The target is a response regulatory domain-containing protein from Alphaproteobacteria.

Target sequence: MSPLVILVVEDEPILRLDAVDLLTDAGHIVLEAANADEAIALLETRPDITVLFTDIEMPGSMDGMKLARAVRDRWPPVMIIVASGRVLPGAGELPDNVPYLPKPYSPEAMLKAVCD

Starting minibinder sequence: SEAARLYQEYAEEMYEALKQFRGDREIEEILLEFFLEYREWRRAGGSDEALARELIARLRALRQ

Computed backbone of the complex, before any changes:
Amino acid sequence: MSPLVILVVEDEPILRLDAVDLLTDAGHIVLEAANADEAIALLETRPDITVLFTDIEMPGSMDGMKLARAVRDRWPPVMIIVASGRVLPGAGELPDNVPYLPKPYSPEAMLKAVCD
Amino acid sequence: SEAARLYQEYAEEMYEALKQFRGDREIEEILLEFFLEYREWRRAGGSDEALARELIARLRALRQ
């Protein structure tokens, strides 16, 4: 499997470190952001990013959903995966065809999701 | 497998502890230490099941 370039967006430092560790240990190249602004800055400067893995329950929880919509609109080839500790967002709240992982997700579930 | 079950159980306890103690700097440092031990356990292949159960127990005790 060729390595992916994955942007992990998570405001909680321990959860972010865990995600980065798991994806890096699987052989992927991982970039990290603590919020939507940092994520956008990386996407604007790193055209090699192919996967966005983002928590939608960051401070100002609509920022994560807004981020997902902006990325779909501005970088259509980027695969978007969202994680949430809540019951699935209602119909139409997420962009079409965006996989959802309930938190806490297993290492196996995360690794499978980024490779789909 | 038992390692997979322990991974999931740890993840649930850590997730709940991080929510419960958000903003409590002293406890967040303790949670970081628990995470670092868990990371070593995971990287070693999850074979030391007694260690994993001890980490889970510490998380549960912290959450009371």
């Amino acid at each position: 499997m060729s390595p992916l370039v994955i942007l992990v967006v998570e405001d909680e430092p321990i959860l972010r470190l865990d995600a980065v560790d798991l994806l890096t240990d699987a052989g992927h190249i991982v970039l990290e952001a603590a919020n939507a602004d940092e994520a956008i800055a990386l996407l604007e400067t790193r055209p090699d990013i192919t996967v966005l893995f983002t928590d939608i329950e960051m401070p100002g929880s609509m920022d994560g959903m807004k981020l997902a919509r902006a990325v779909r609109d501005r970088w259509p080839p980027v695969m978007i995966i969202v994680a949430s500790g809540r019951v699935l967002p209602g119909a139409g709240e997420l962009p079409d065809n965006v996989p959802y992982l309930p938190k806490p997700y297993s290492p196996e579930a995360m690794l499978k999701a980024v490779c789909d | 497998s038992e390692a997979a079950r322990l991974y999931q159980e740890y993840a649930e306890e850590m997730y709940e502890a991080l929510k419960q103690f958000r903003g409590d700097r002293e406890i967040e440092e303790i949670l970081l230490e628990f995470f670092l031990e868990y990371r070593e356990w995971r990287r070693a292949g999850g074979s030391d099941e007694a260690l994993a159960r001890e980490l889970i127990a510490r998380l549960r005790a912290l959450r009371q």

All structures and binding outcomes here are computed predictions, not measurements.

Problem: Does F35V, in the binder's second helix, reduce binding to the target?

Solution: Yes, predicted binding falls sharply. F35 rests against target I14, L17 and D18, whereas the valine mutant has no reliable placement. Valine is probably too short to cover this patch, and the starting design remains the current lead.

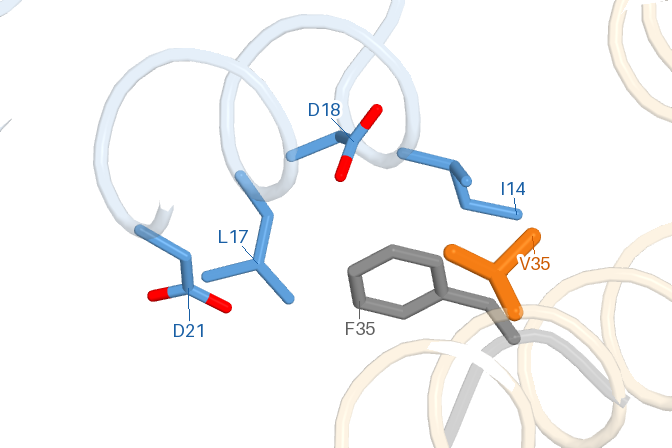
F35V overlaid on the earlier pose, with the old side chain gray, the new one orange, and target I14, L17, D18 and D21 blue. Throughout, dashed lines are the polar contacts of just the one model drawn; a bond that most other predictions lack is treated as absent in the text.

Problem: Is binding lower or higher after A11L, in the first helix?

Solution: Neither; it is predicted to be essentially the same. Alanine grazes target P104 and leucine sits against it, while binder R42 loses its salt bridge to target D18. The swap is not kept.

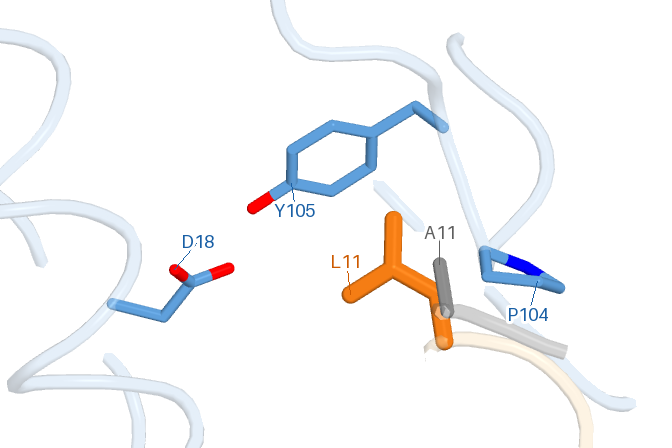
A11L with target D18, P104 and Y105.

Problem: Could R42Y, in the second helix, cost the binder some grip?

Solution: Yes, the modelled grip loosens. R42 forms salt bridges with target D18 and D21 and leans on target L22. The tyrosine mutant cannot be placed with confidence, perhaps because a neutral ring cannot replace those charge pairs.

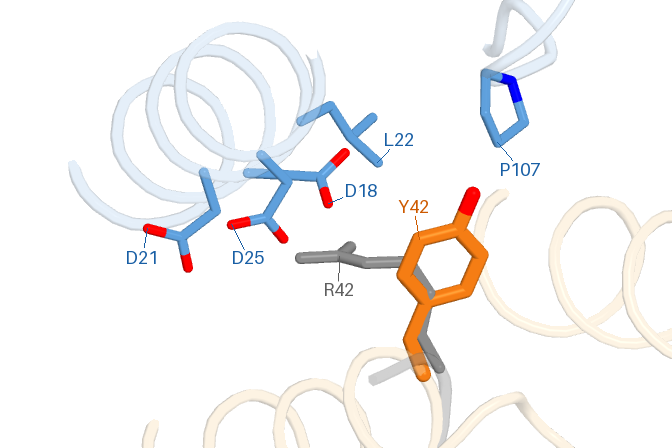
R42Y with target D18, D21, L22 and D25.

Problem: Should we worry that F35Y might harm binding?

Solution: No, it is predicted to enhance binding greatly. Tyrosine keeps the ring's contacts with target I14, L17 and D18 and adds a hydrogen bond to target D21. The new hydroxyl likely explains the gain, which comes even though binder R42 loses its bridge to target D18. This mutant becomes the current lead.

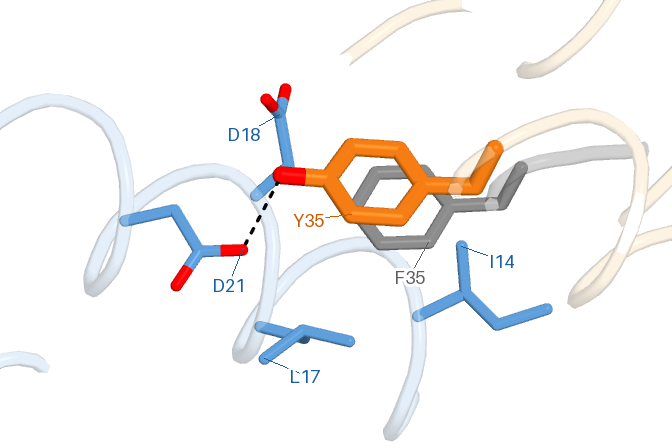
F35Y with target I14, L17, D18 and D21.

Problem: Does L31D, in the second helix, weaken binding?

Solution: Yes, predicted binding is far weaker than the current lead's. L31 only brushes target I14, yet aspartate leaves no dependable binding mode. So light a contact hardly explains the loss; aspartate may disturb the binder's own helix or packing.

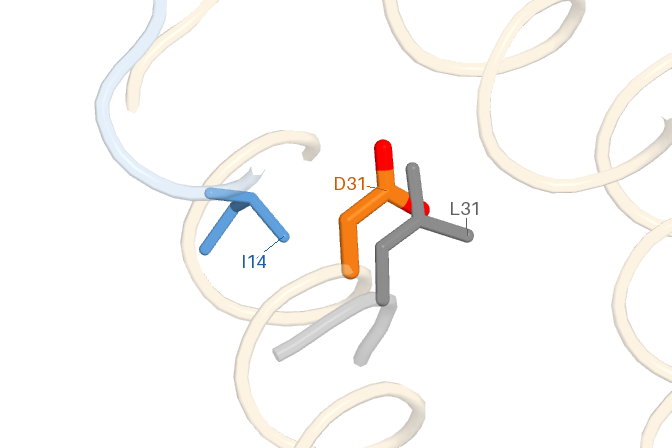
L31D with target I14.

Problem: Does binding fall or rise with Y15M, in the first helix?

Solution: Neither; the prediction is about level, so Y15 stays. Tyrosine lies against target L15, K103 and P104. Methionine keeps the last two contacts, suggesting that a flexible hydrophobic chain can stand in for the ring.

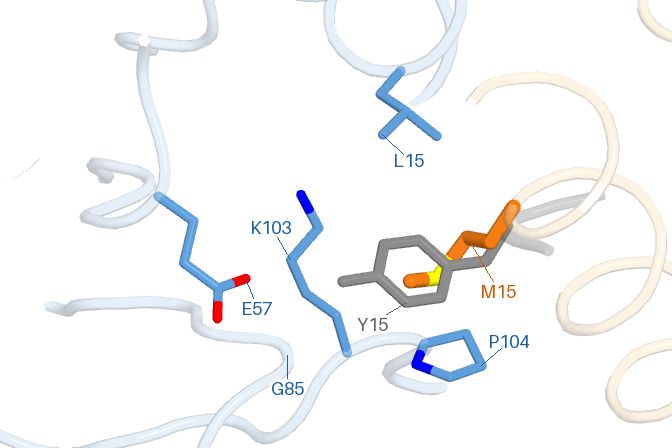
Y15M with target L15, K103 and P104.

Problem: Could R42A loosen the binder's hold?

Solution: Yes, the predicted hold is much weaker. In the current lead, R42 touches target L22 and pairs with target D25. Alanine has neither the reach nor the charge, which may be why this mutant finds no settled position.

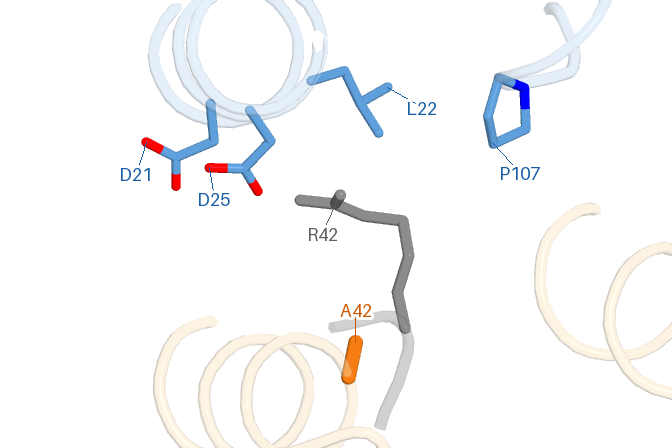
R42A with target D21, L22 and D25.

Problem: Is Y15F cause for concern?

Solution: No, it is expected to leave binding much as it is. Phenylalanine meets target L15, K103 and P104 as tyrosine does, so this hydroxyl appears dispensable. The current lead is unchanged.

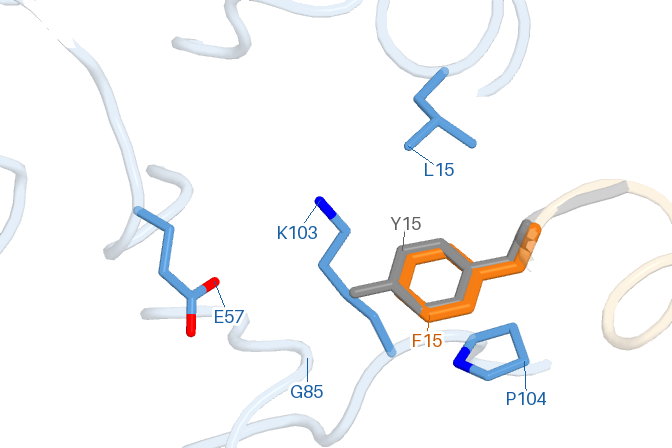
Y15F with target L15, K103 and P104.

Problem: Does L51Y, in the third helix, reduce binding?

Solution: No, predicted binding holds. Neither side chain makes a lasting contact with the target. Elsewhere, binder Q8 gains a hydrogen bond to the backbone of target S106, without evident benefit, and the swap is set aside.

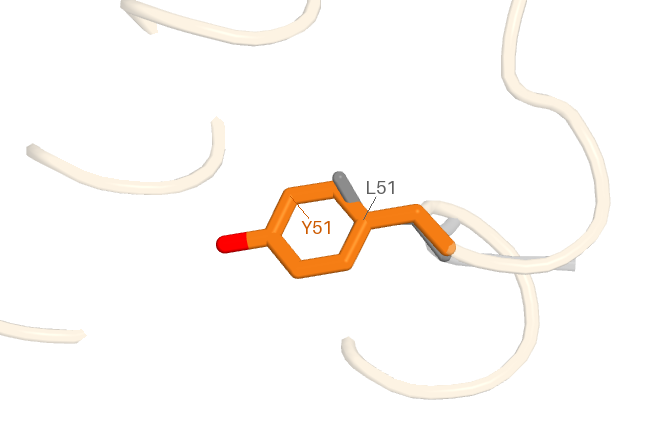
L51Y, with no target residue near enough to draw.

Problem: Is binding lower or higher after R22L, in the loop following the first helix?

Solution: Much lower, by prediction. R22 makes a salt bridge with D11 in a target loop, and with leucine the binder's placement becomes uncertain. That charge pair probably anchors this part of the interface.

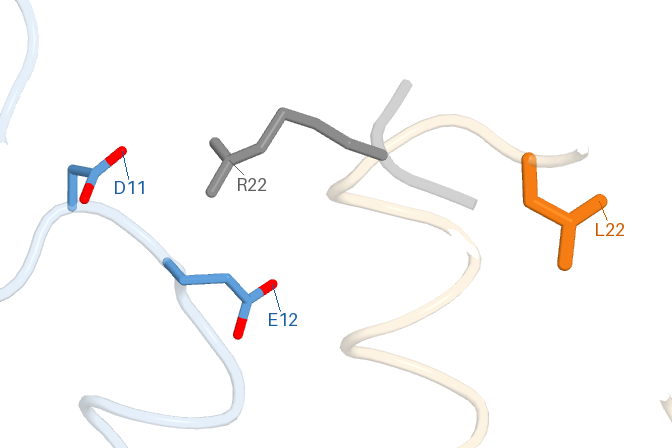
R22L overlaid on the earlier pose, with target D11 and E12.

Problem: Could R39Y, in the second helix, cost some grip?

Solution: Yes, the computed grip loosens greatly. R39 both presses against target D21 and forms a salt bridge with it, while the mutant docks unreliably. A bulky, uncharged ring seems a poor partner for this acid.

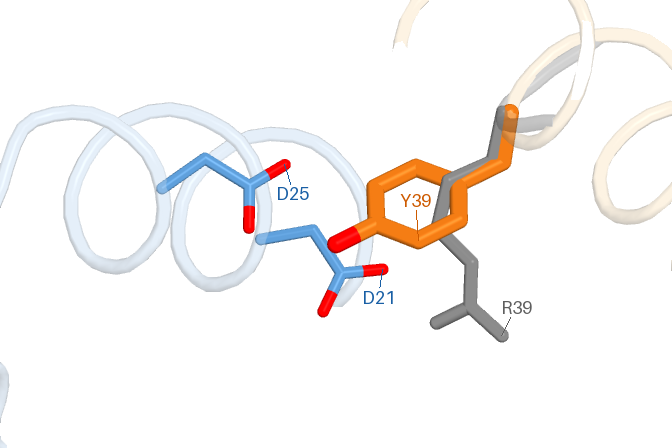
R39Y overlaid on the earlier pose, with target D21 and D25.

Problem: Should we worry about what R39D does to binding?

Solution: Yes, binding is predicted to worsen severely. Aspartate cannot reproduce arginine's bridge to target D21, and no convincing complex emerges. The two negative charges likely repel.

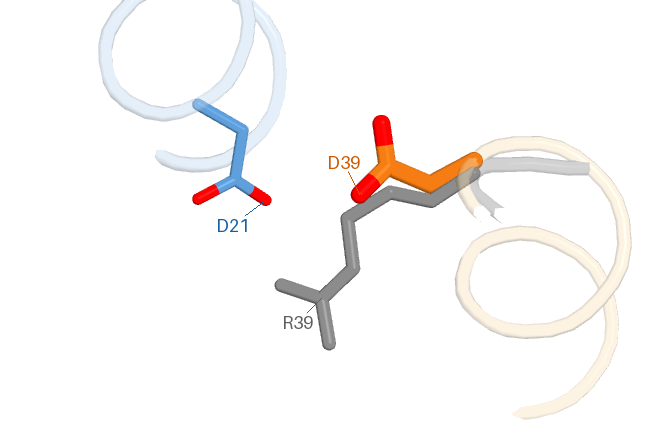
R39D overlaid on the earlier pose, with target D21.

Problem: Does R39K reduce binding?

Solution: Yes, predicted binding drops steeply. Yet lysine retains both the packing and the salt bridge with target D21, and target D18 gains a hydrogen bond from binder Y35 and a bridge from binder R42. These contacts do not explain the loss. Arginine's flat guanidinium group may offer a geometry that lysine's amine cannot.

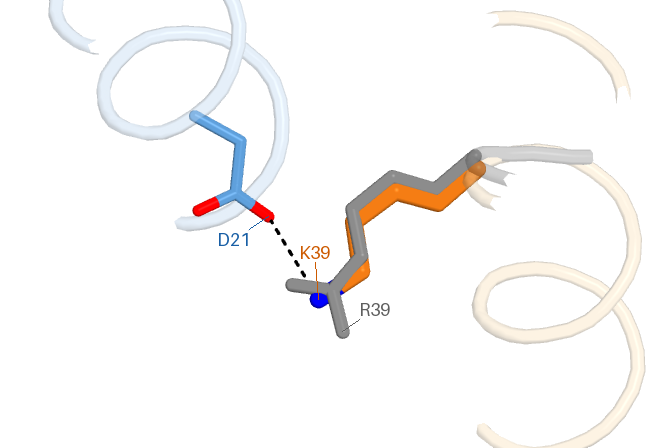
R39K with target D21.

Problem: Is binding weaker or stronger after Y15D?

Solution: Far weaker, in the prediction. Tyrosine covers target L15, K103 and P104, but the aspartate mutant has no well-defined bound position. Since methionine and phenylalanine are tolerated, the site appears to need nonpolar bulk.

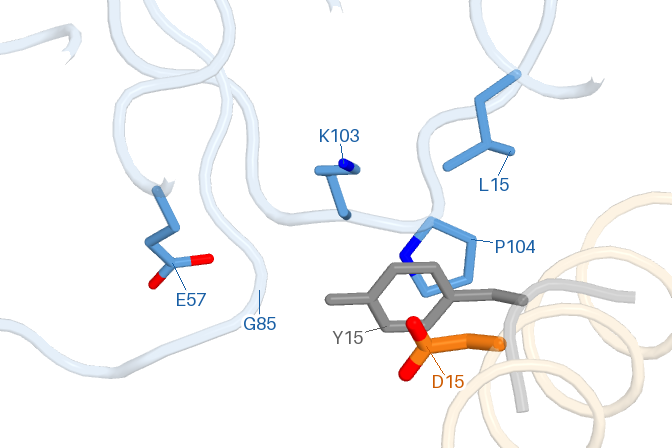
Y15D overlaid on the earlier pose, with target L15, E57, K103 and P104.

Problem: Could R39E weaken the binder's hold?

Solution: Yes, the modelled hold slackens greatly. Arginine's pairing with target D21 gives way to an uncertain arrangement. Glutamate is longer than aspartate but presumably meets the same repulsion, and the current lead keeps R39.

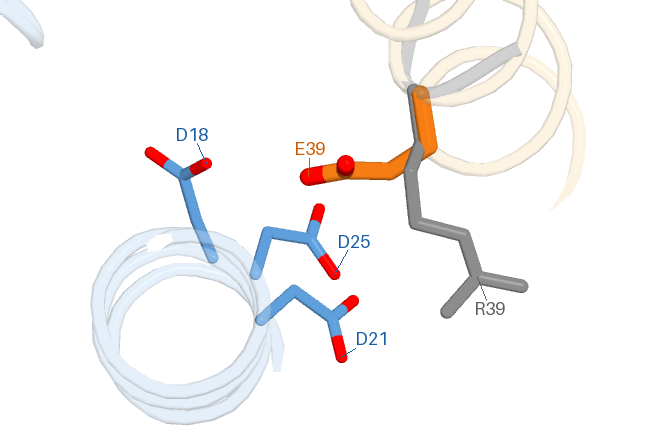
R39E overlaid on the earlier pose, with target D18, D21 and D25.

Problem: Is Y7E, in the first helix, a reason to worry about binding?

Solution: No, binding is predicted to improve. Both side chains rest on target P107, while binder R42 trades its bridge to target D25 for one to target D18. The contacts give no clear reason for the gain. This mutant, which also carries F35Y, becomes the current lead.

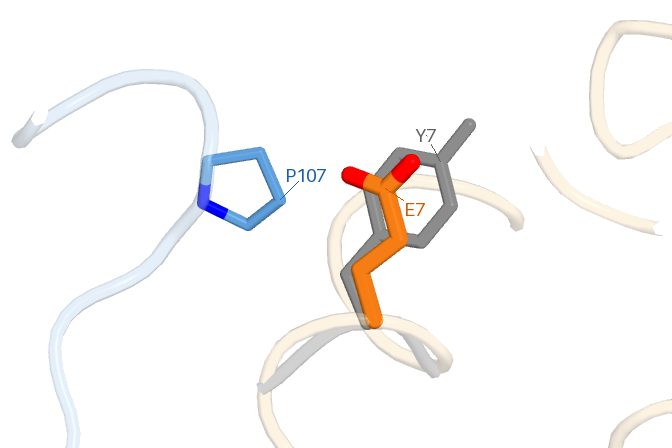
Y7E with target P107.

Problem: Does R39K reduce binding with Y7E in place?

Solution: Yes, predicted binding declines, and the swap is dropped. Lysine again preserves arginine's contacts with target D21, but binder E7 leaves target P107 and binder R43 loses its bridge to target D21. Those losses may contribute, though lysine's setback in both backgrounds suggests a preference for arginine itself.

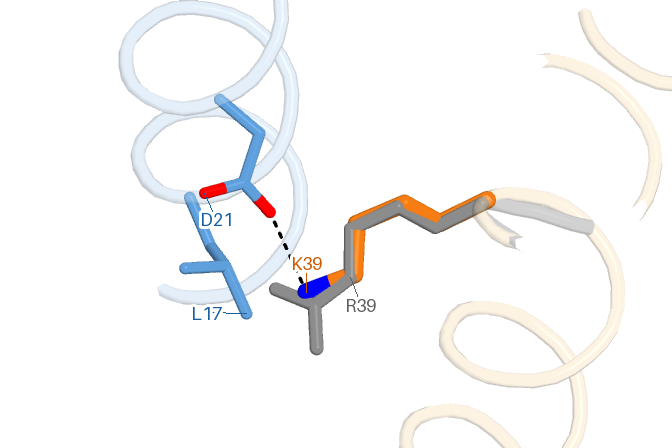
R39K with target L17 and D21.

The best design in the series carries Y7E and F35Y, and its predicted binding is far better than the starting design's, with a confidently modelled interface.

Final sequence: SEAARLEQEYAEEMYEALKQFRGDREIEEILLEFYLEYREWRRAGGSDEALARELIARLRALRQ

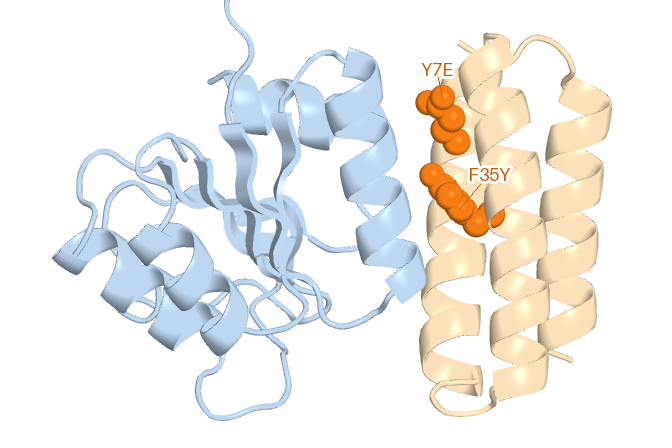
The whole final complex, with the target pale blue, the binder pale orange, and the Y7E and F35Y side chains as orange spheres.

The predictions favor a binder that covers this target's nonpolar patches and meets its acids with arginine. At binder position 35 they prefer tyrosine, whose ring lies on target I14, L17 and D18 and whose hydroxyl can bond to target D21. Binder position 15 needs a sizeable hydrophobic side chain against target K103 and P104, with tyrosine, phenylalanine and methionine about equal. Glutamate is favored over tyrosine at binder position 7, for unclear reasons.

Arginine is favored at binder position 22, facing target D11; at 39, facing target D21; and at 42, facing target L22 and the nearby acids. Binder Q8, E12, L18, L32 and R43 also contact the target in the final model, but no mutant tests them. The predictions argue against replacing the arginines at binder positions 22, 39 and 42 (even with lysine at 39), shrinking position 35 to valine, or putting aspartate at 15 or 31.